Client: Here is the target, a YCII-related domain-containing protein: MSYRAVEDFMPLALQHGPAHVARLHEFRDRGLLLMVGTFDEPMNGDAMGVFTTREAAEEFIAGDPFVLGGVVASHSVRPWNEVLHPG

And here is the starting minibinder, 69 residues long: SFDYDALFDYVVAMHEATGSKSLLDFALKTLVRMMRENGAYDPRLIREIRRALERAGFSEREIEEILSQ

The predicted pose of the binder on its target:
């Protein structure tokens, strides 16, 4: 899963951040979200998450406060194959 | 209205989780600007923001830039 943020994302990210983080913890506790992070160079609000299934990623997006609150300009979900840790 | 104390705690938590000085800088600049734009400037919270920036290794010049938003 990949997010691209709107240009002036930080005010909106601060507003929706606590609820967004709560959803991240929920999906992690359910075993659906394996990894999540942000990017630097640039620090522009873009993010990436690794979910166990496409369905889990799509469920997360559908109720994500960052999507519903306008932080996210676009999102995509792509199947991903781990190479170094096959287990 | 926003709970600026809670937003500050959120910013500090994200900085602790990521170690990103860039994130702390950008998020706190935005928070100070939001407080001023909404008429919610709180000198006590500004002091806490300054302490967090000092702990994170920001220079006095960098801190003044952030707090002058």
């Amino acid at each position: 899963m990949s997010y691209r943020a709107v240009e002036d994302f930080m005010p909106l990210a601060l507003q929706h951040g606590p609820a967004h983080v709560a959803r991240l913890h929920e999906f992690r506790d359910r075993g659906l979200l394996l990894m999540v992070g942000t990017f630097d160079e640039p620090m522009n609000g873009d993010a990436m998450g690794v979910f166990t299934t496409r369905e889990a990623a799509e469920e997360f997006i559908a109720g994500d406060p960052f999507v519903l609150g306008g932080v996210v300009a676009s999102h995509s979900v792509r199947p991903w194959n781990e190479v170094l840790h096959p287990g | 209205s926003f709970d600026y104390d809670a937003l500050f705690d959120y910013v500090v938590a994200m900085h602790e989780a990521t170690g990103s000085k860039s994130l702390l800088d950008f998020a706190l600049k935005t928070l100070v600007r939001m407080m001023r734009e909404n008429g919610a400037y709180d000198p006590r919270l500004i002091r806490e923001i300054r302490r967090a920036l000092e702990r994170a290794g920001f220079s006095e010049r960098e801190i003044e830039e952030i707090l002058s938003q």

Where do they meet?

Consultant: Mostly along a helical, largely nonpolar stretch of the target that includes M10, P11, L14, G17, P18 and V21, with loop residues D40 and M43 nearby. The binder presents its first two helices to this surface. All replacements are in the binder, and every structure and binding effect here is computed, not measured.

Client: Does Y10W weaken or strengthen binding to the target?

Consultant: Neither; predicted binding is about steady. Binder Y10, in helix 1, lies against target L14, G17, P18 and V21. Tryptophan keeps those contacts and also reaches target A13, without evident benefit. Either aromatic ring seems to suit this patch. The starting design remains the current lead.

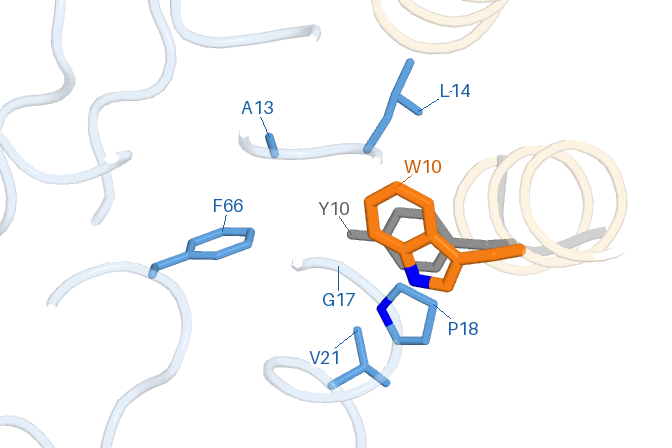
Y10W beside target A13, L14, G17, P18 and V21, with the old side chain gray, the new one orange and target residues blue. In every panel, a dashed line is a polar contact in that particular model; a bond that most other predictions lack is treated as absent in the text.

Client: Suppose L23D is introduced. What happens to binding?

Consultant: Predicted binding decreases. Binder L23, in helix 2, rests against target M43, whereas the aspartate design has no reliable bound arrangement. A charged group is probably a poor partner for that greasy methionine.

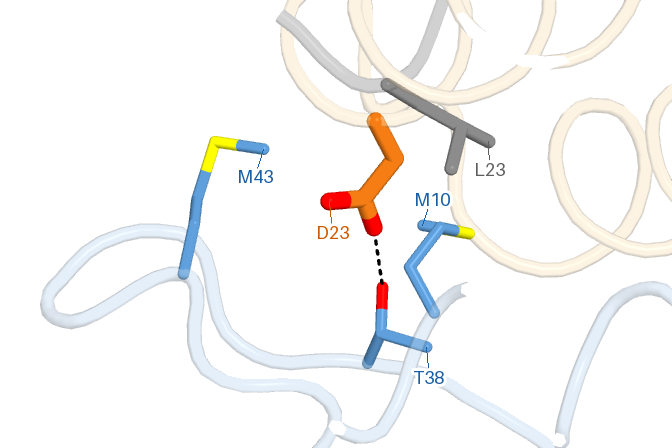
L23D with target M10, T38 and M43.

Client: What does T30I do to the binder's affinity?

Consultant: It lowers the predicted affinity. Binder T30, in helix 2, fits against target M10, P11 and L14. With isoleucine, the binder's placement becomes uncertain, perhaps because the space is too tight for a larger side chain.

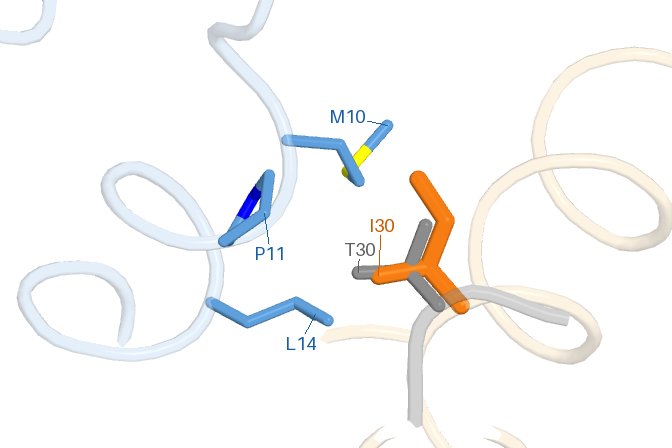
T30I among target M10, P11 and L14.

Client: Say what F26W does to the interaction.

Consultant: It loosens the modelled interaction. Binder F26, in helix 2, contacts target F9 and M10, and the tryptophan design doesn't dock convincingly. The bigger ring may keep the helix from seating.

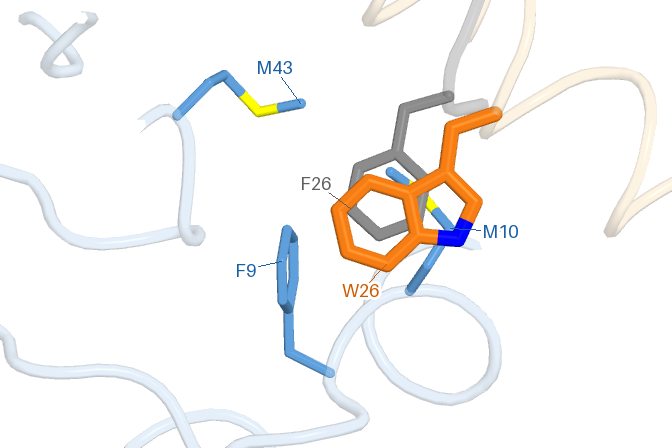
F26W near target F9, M10 and M43.

Client: Choose one label for T30S: beneficial, detrimental, or neutral.

Consultant: Detrimental, as predicted. Serine keeps threonine's hydroxyl but has no methyl to offer target M10, P11 and L14, and no dependable complex emerges. Since isoleucine also loses, the position seems to need something close to threonine's size and shape.

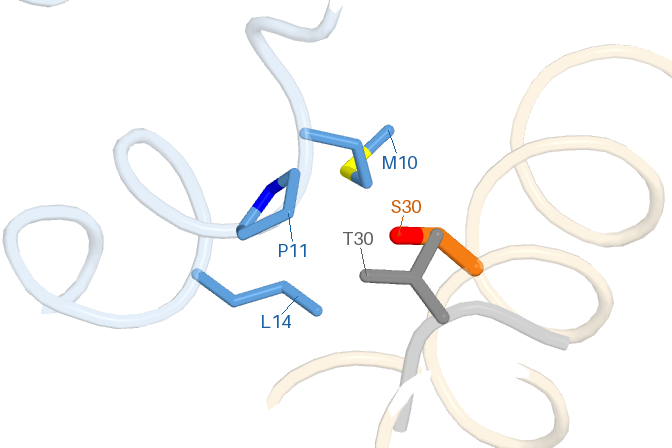
T30S with target M10, P11 and L14.

Client: What's the effect of A27L on binding?

Consultant: Negative, by prediction. Binder A27, in helix 2, sits against target M10, and leucine leaves the binding mode unresolved. Where a methyl already reaches the target, a longer side chain probably pushes the surfaces apart.

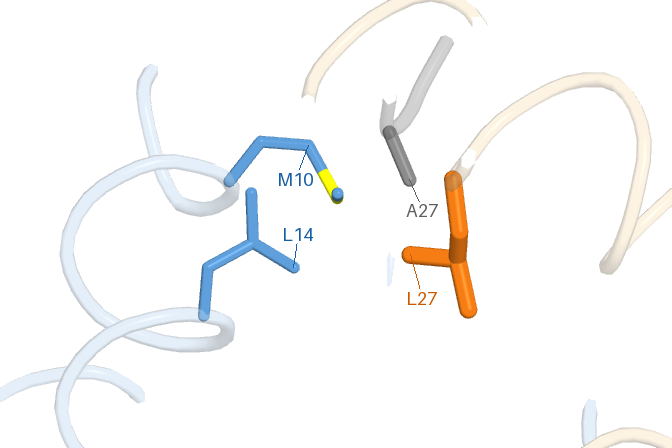
A27L beside target M10 and L14.

Client: Does M34Y weaken or strengthen binding?

Consultant: It weakens predicted binding. Binder M34, farther along helix 2, leans on target P11. The tyrosine design finds no trustworthy fit, possibly because a rigid ring cannot adapt as methionine does.

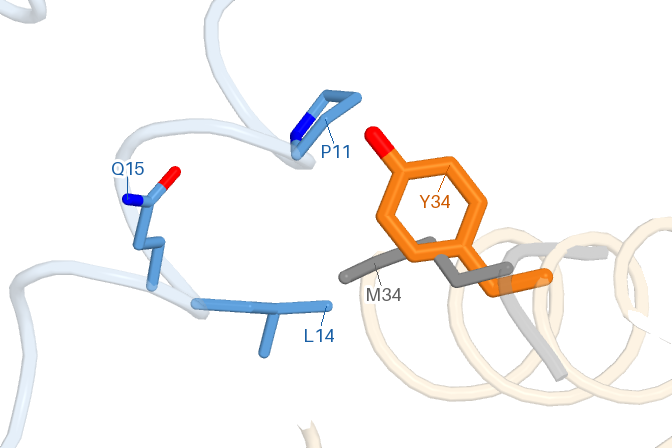
M34Y near target P11, L14 and Q15.

Client: And if M34V goes in, what happens?

Consultant: Binding is expected to decrease. The complex is again uncertain, and valine may be too short to reach target P11. Together with tyrosine, this suggests that methionine's length and flexibility both matter.

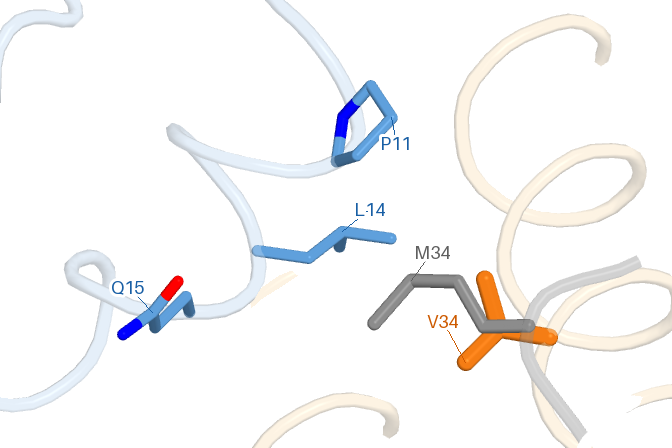
M34V near target P11, L14 and Q15.

Client: What does Y10I do to affinity?

Consultant: It lowers the computed affinity. Tyrosine spans target L14, G17, P18 and V21, while the isoleucine design cannot be placed with confidence. Glycine leaves a shallow hollow on a helix, which a broad ring probably covers better than a branched chain. The starting design is still the current lead.

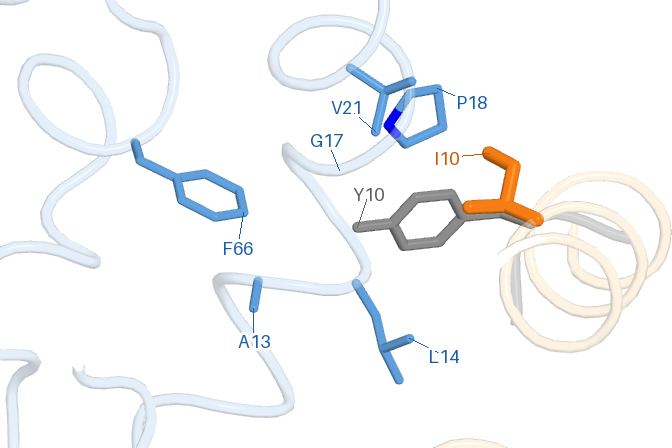
Y10I laid onto the earlier design's pose, with target L14, G17, P18 and V21.

Client: Say what F26A does to the interaction.

Consultant: It tightens the predicted interaction, and this design becomes the current lead. The ring's packing against target F9 and M10 goes, and alanine only grazes target M10 and M43. The contacts alone don't explain the gain, but with tryptophan worse and alanine better, bulk here plausibly hinders seating.

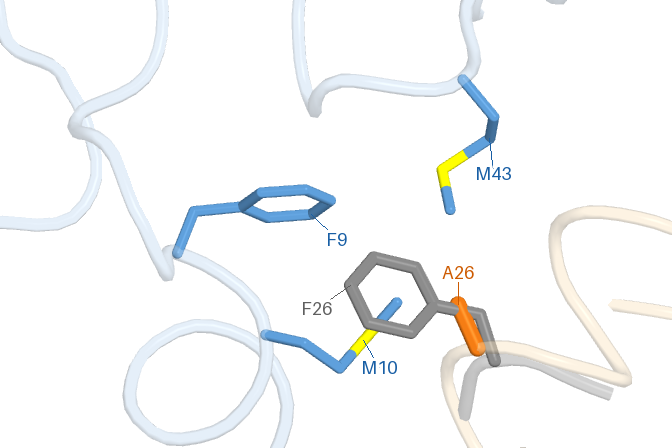
F26A with target F9, M10 and M43.

Client: With F26A carried forward, is T30I beneficial, detrimental, or neutral?

Consultant: Strongly detrimental in the predictions. Threonine still nestles against target M10, P11 and L14 in the current lead, and isoleucine again leaves no credible docking. Trimming binder position 26 apparently frees no room here.

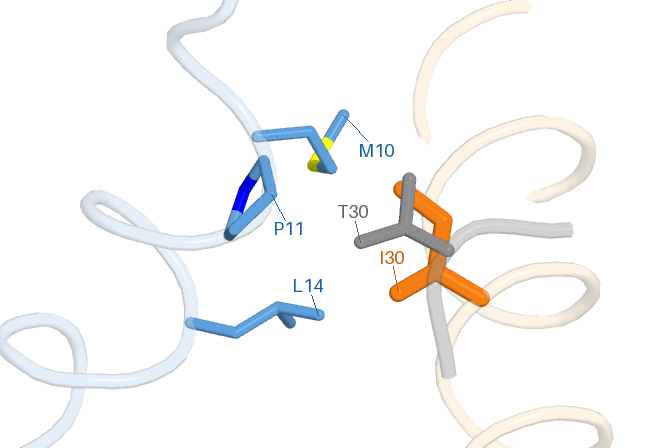
T30I beside target M10, P11 and L14.

Client: What's the effect of V11F?

Consultant: Negative, and the predicted loss is large. Binder V11, in helix 1, just brushes target L14. Phenylalanine might seem able to extend that contact, yet the bound arrangement becomes doubtful. The ring may crowd the interface or the binder's own helices.

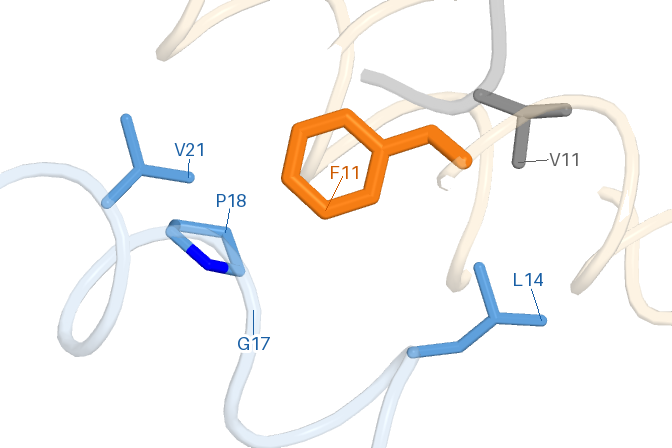
V11F with target L14, G17, P18 and V21.

Client: Does S20K weaken or strengthen binding?

Consultant: It weakens modelled binding. Binder S20, in a loop, hydrogen-bonds to target D40, and lysine forms a salt bridge there instead. Charge pairing is no automatic gain: immobilizing a long side chain and stripping away its water may cost more than the bridge returns.

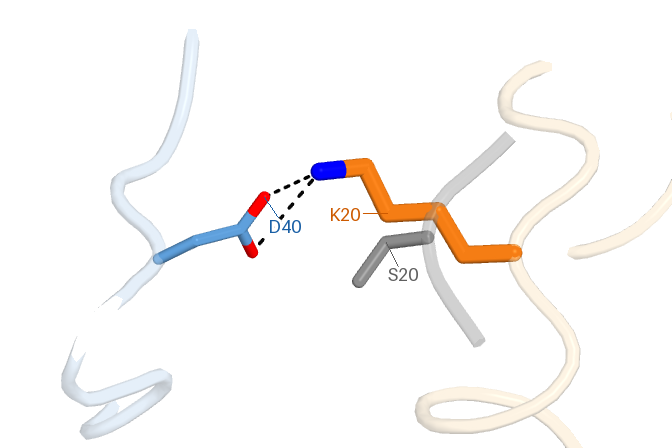
S20K next to target D40.

Client: If R33E is introduced, what happens to binding?

Consultant: Predicted binding decreases. Binder R33, in helix 2, lightly touches target D8 and P11, while glutamate makes no lasting contact. Reversing the charge near that aspartate probably turns a mild attraction into repulsion.

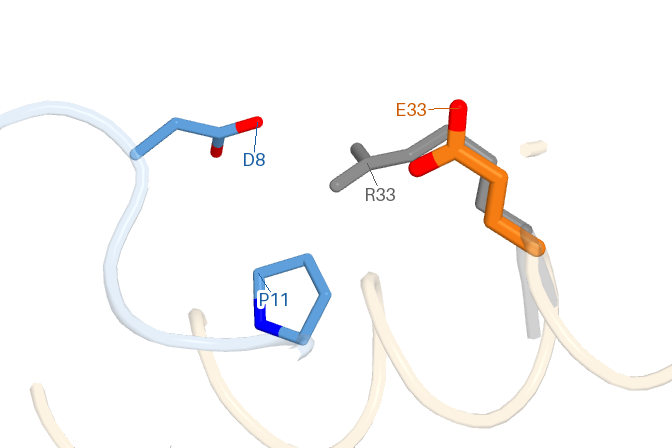
R33E with target D8 and P11.

Client: What does S22R do to affinity?

Consultant: It lowers the expected affinity. Binder S22, in helix 2, hydrogen-bonds to target D40. Arginine bonds to that residue's backbone, and both packs against target E41 and forms a salt bridge with it. These richer contacts don't explain the loss, though a compact serine may simply suit this edge better.

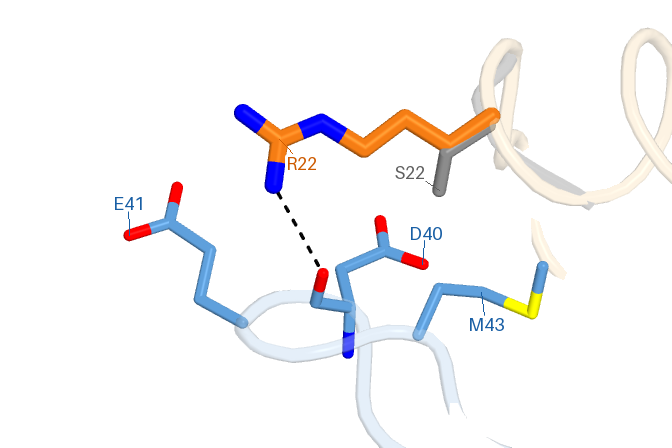
S22R beside target D40, E41 and M43.

Client: Say what L23F does to the interaction.

Consultant: It tightens the predicted interaction greatly. Leucine rests on target M43, while phenylalanine engages both M43 and M10 of the target. Methionines pack well against aromatic rings, and bridging them plausibly fills a nonpolar gap, which also fits aspartate's poor showing. The current lead now carries F26A and L23F.

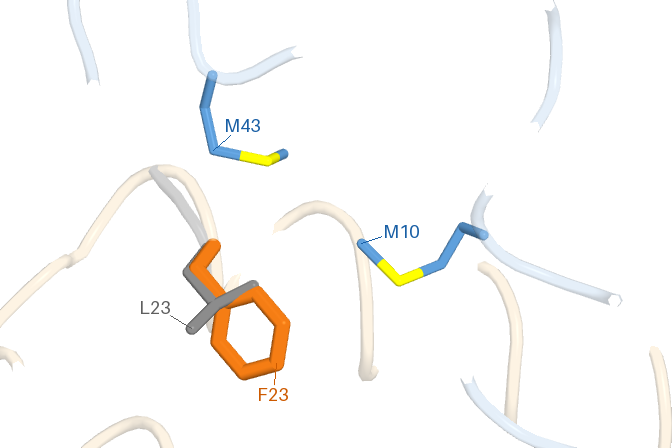
L23F with target M10 and M43.

Client: Choose a label for L7A: beneficial, detrimental, or neutral.

Consultant: Beneficial, by prediction. Binder L7, in helix 1, contacts target L14 and P18, and alanine keeps only the L14 contact. Elsewhere, though, binder F2 and L31 gain packing against target L14, and binder M34 regains it against target P11. The smaller side chain may let the surrounding surface settle closer. L7A joins the current lead.

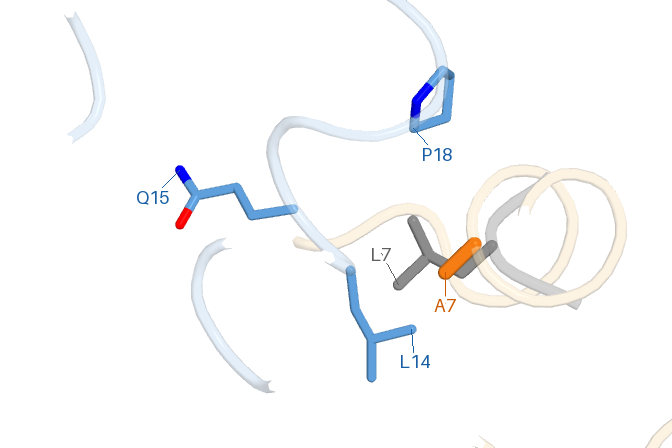
L7A near target L14, Q15 and P18.

Client: What's the effect of A7W?

Consultant: Negative, with a steep predicted drop. Alanine tucks against target L14, whereas tryptophan yields no well-defined complex. Given that alanine also outranks leucine, crowding is the likely cause. The current lead keeps A7.

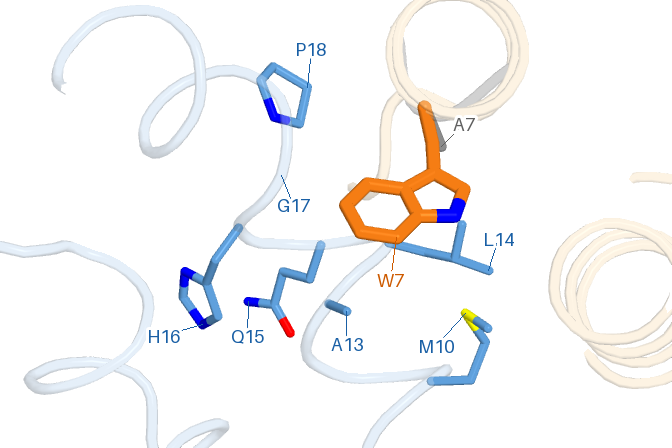
A7W laid onto the earlier design's pose, with target A13, L14, Q15, G17 and P18.

Client: Which design ranks best overall?

Consultant: The one combining L7A, L23F and F26A. It ranks far above the start, and its predicted interface is confident. Its sequence is: SFDYDAAFDYVVAMHEATGSKSFLDAALKTLVRMMRENGAYDPRLIREIRRALERAGFSEREIEEILSQ

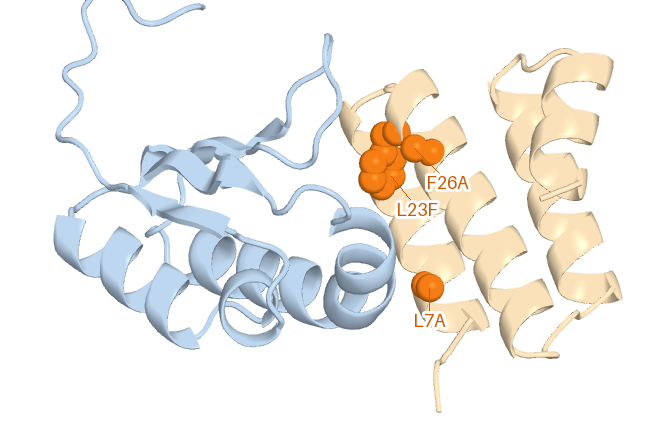
The whole final complex, with the target pale blue, the binder pale orange and the side chains that differ from the start as orange spheres.

Client: So what does this target want from a binder?

Consultant: The predictions favor a close-fitting nonpolar face with aromatic rings in particular places. Binder position 10 takes tyrosine or tryptophan over target L14, G17, P18 and V21, and position 23 does best with phenylalanine against target M10 and M43. Alanine is preferred at binder positions 7, 26 and 27, apparently because it lets the helices sit close.

Binder T30 suits the spot among target M10, P11 and L14, and flexible binder M34 suits target P11. Binder F2 and L31 add packing around target L14, though no replacement tests them. At the polar edge, the predictions favor binder S20 and S22 hydrogen-bonding to target D40, and arginine over glutamate at binder position 33.

On the binder, they argue against bulk at 7, 11, 26 and 27, negative charge at 23 and 33, and long basic side chains at 20 and 22. They also disfavor losing the ring at 10, resizing T30, or trading M34 for a ring or a short branched residue. Extra contacts alone are a poor guide, since a smaller side chain can give the better predicted fit.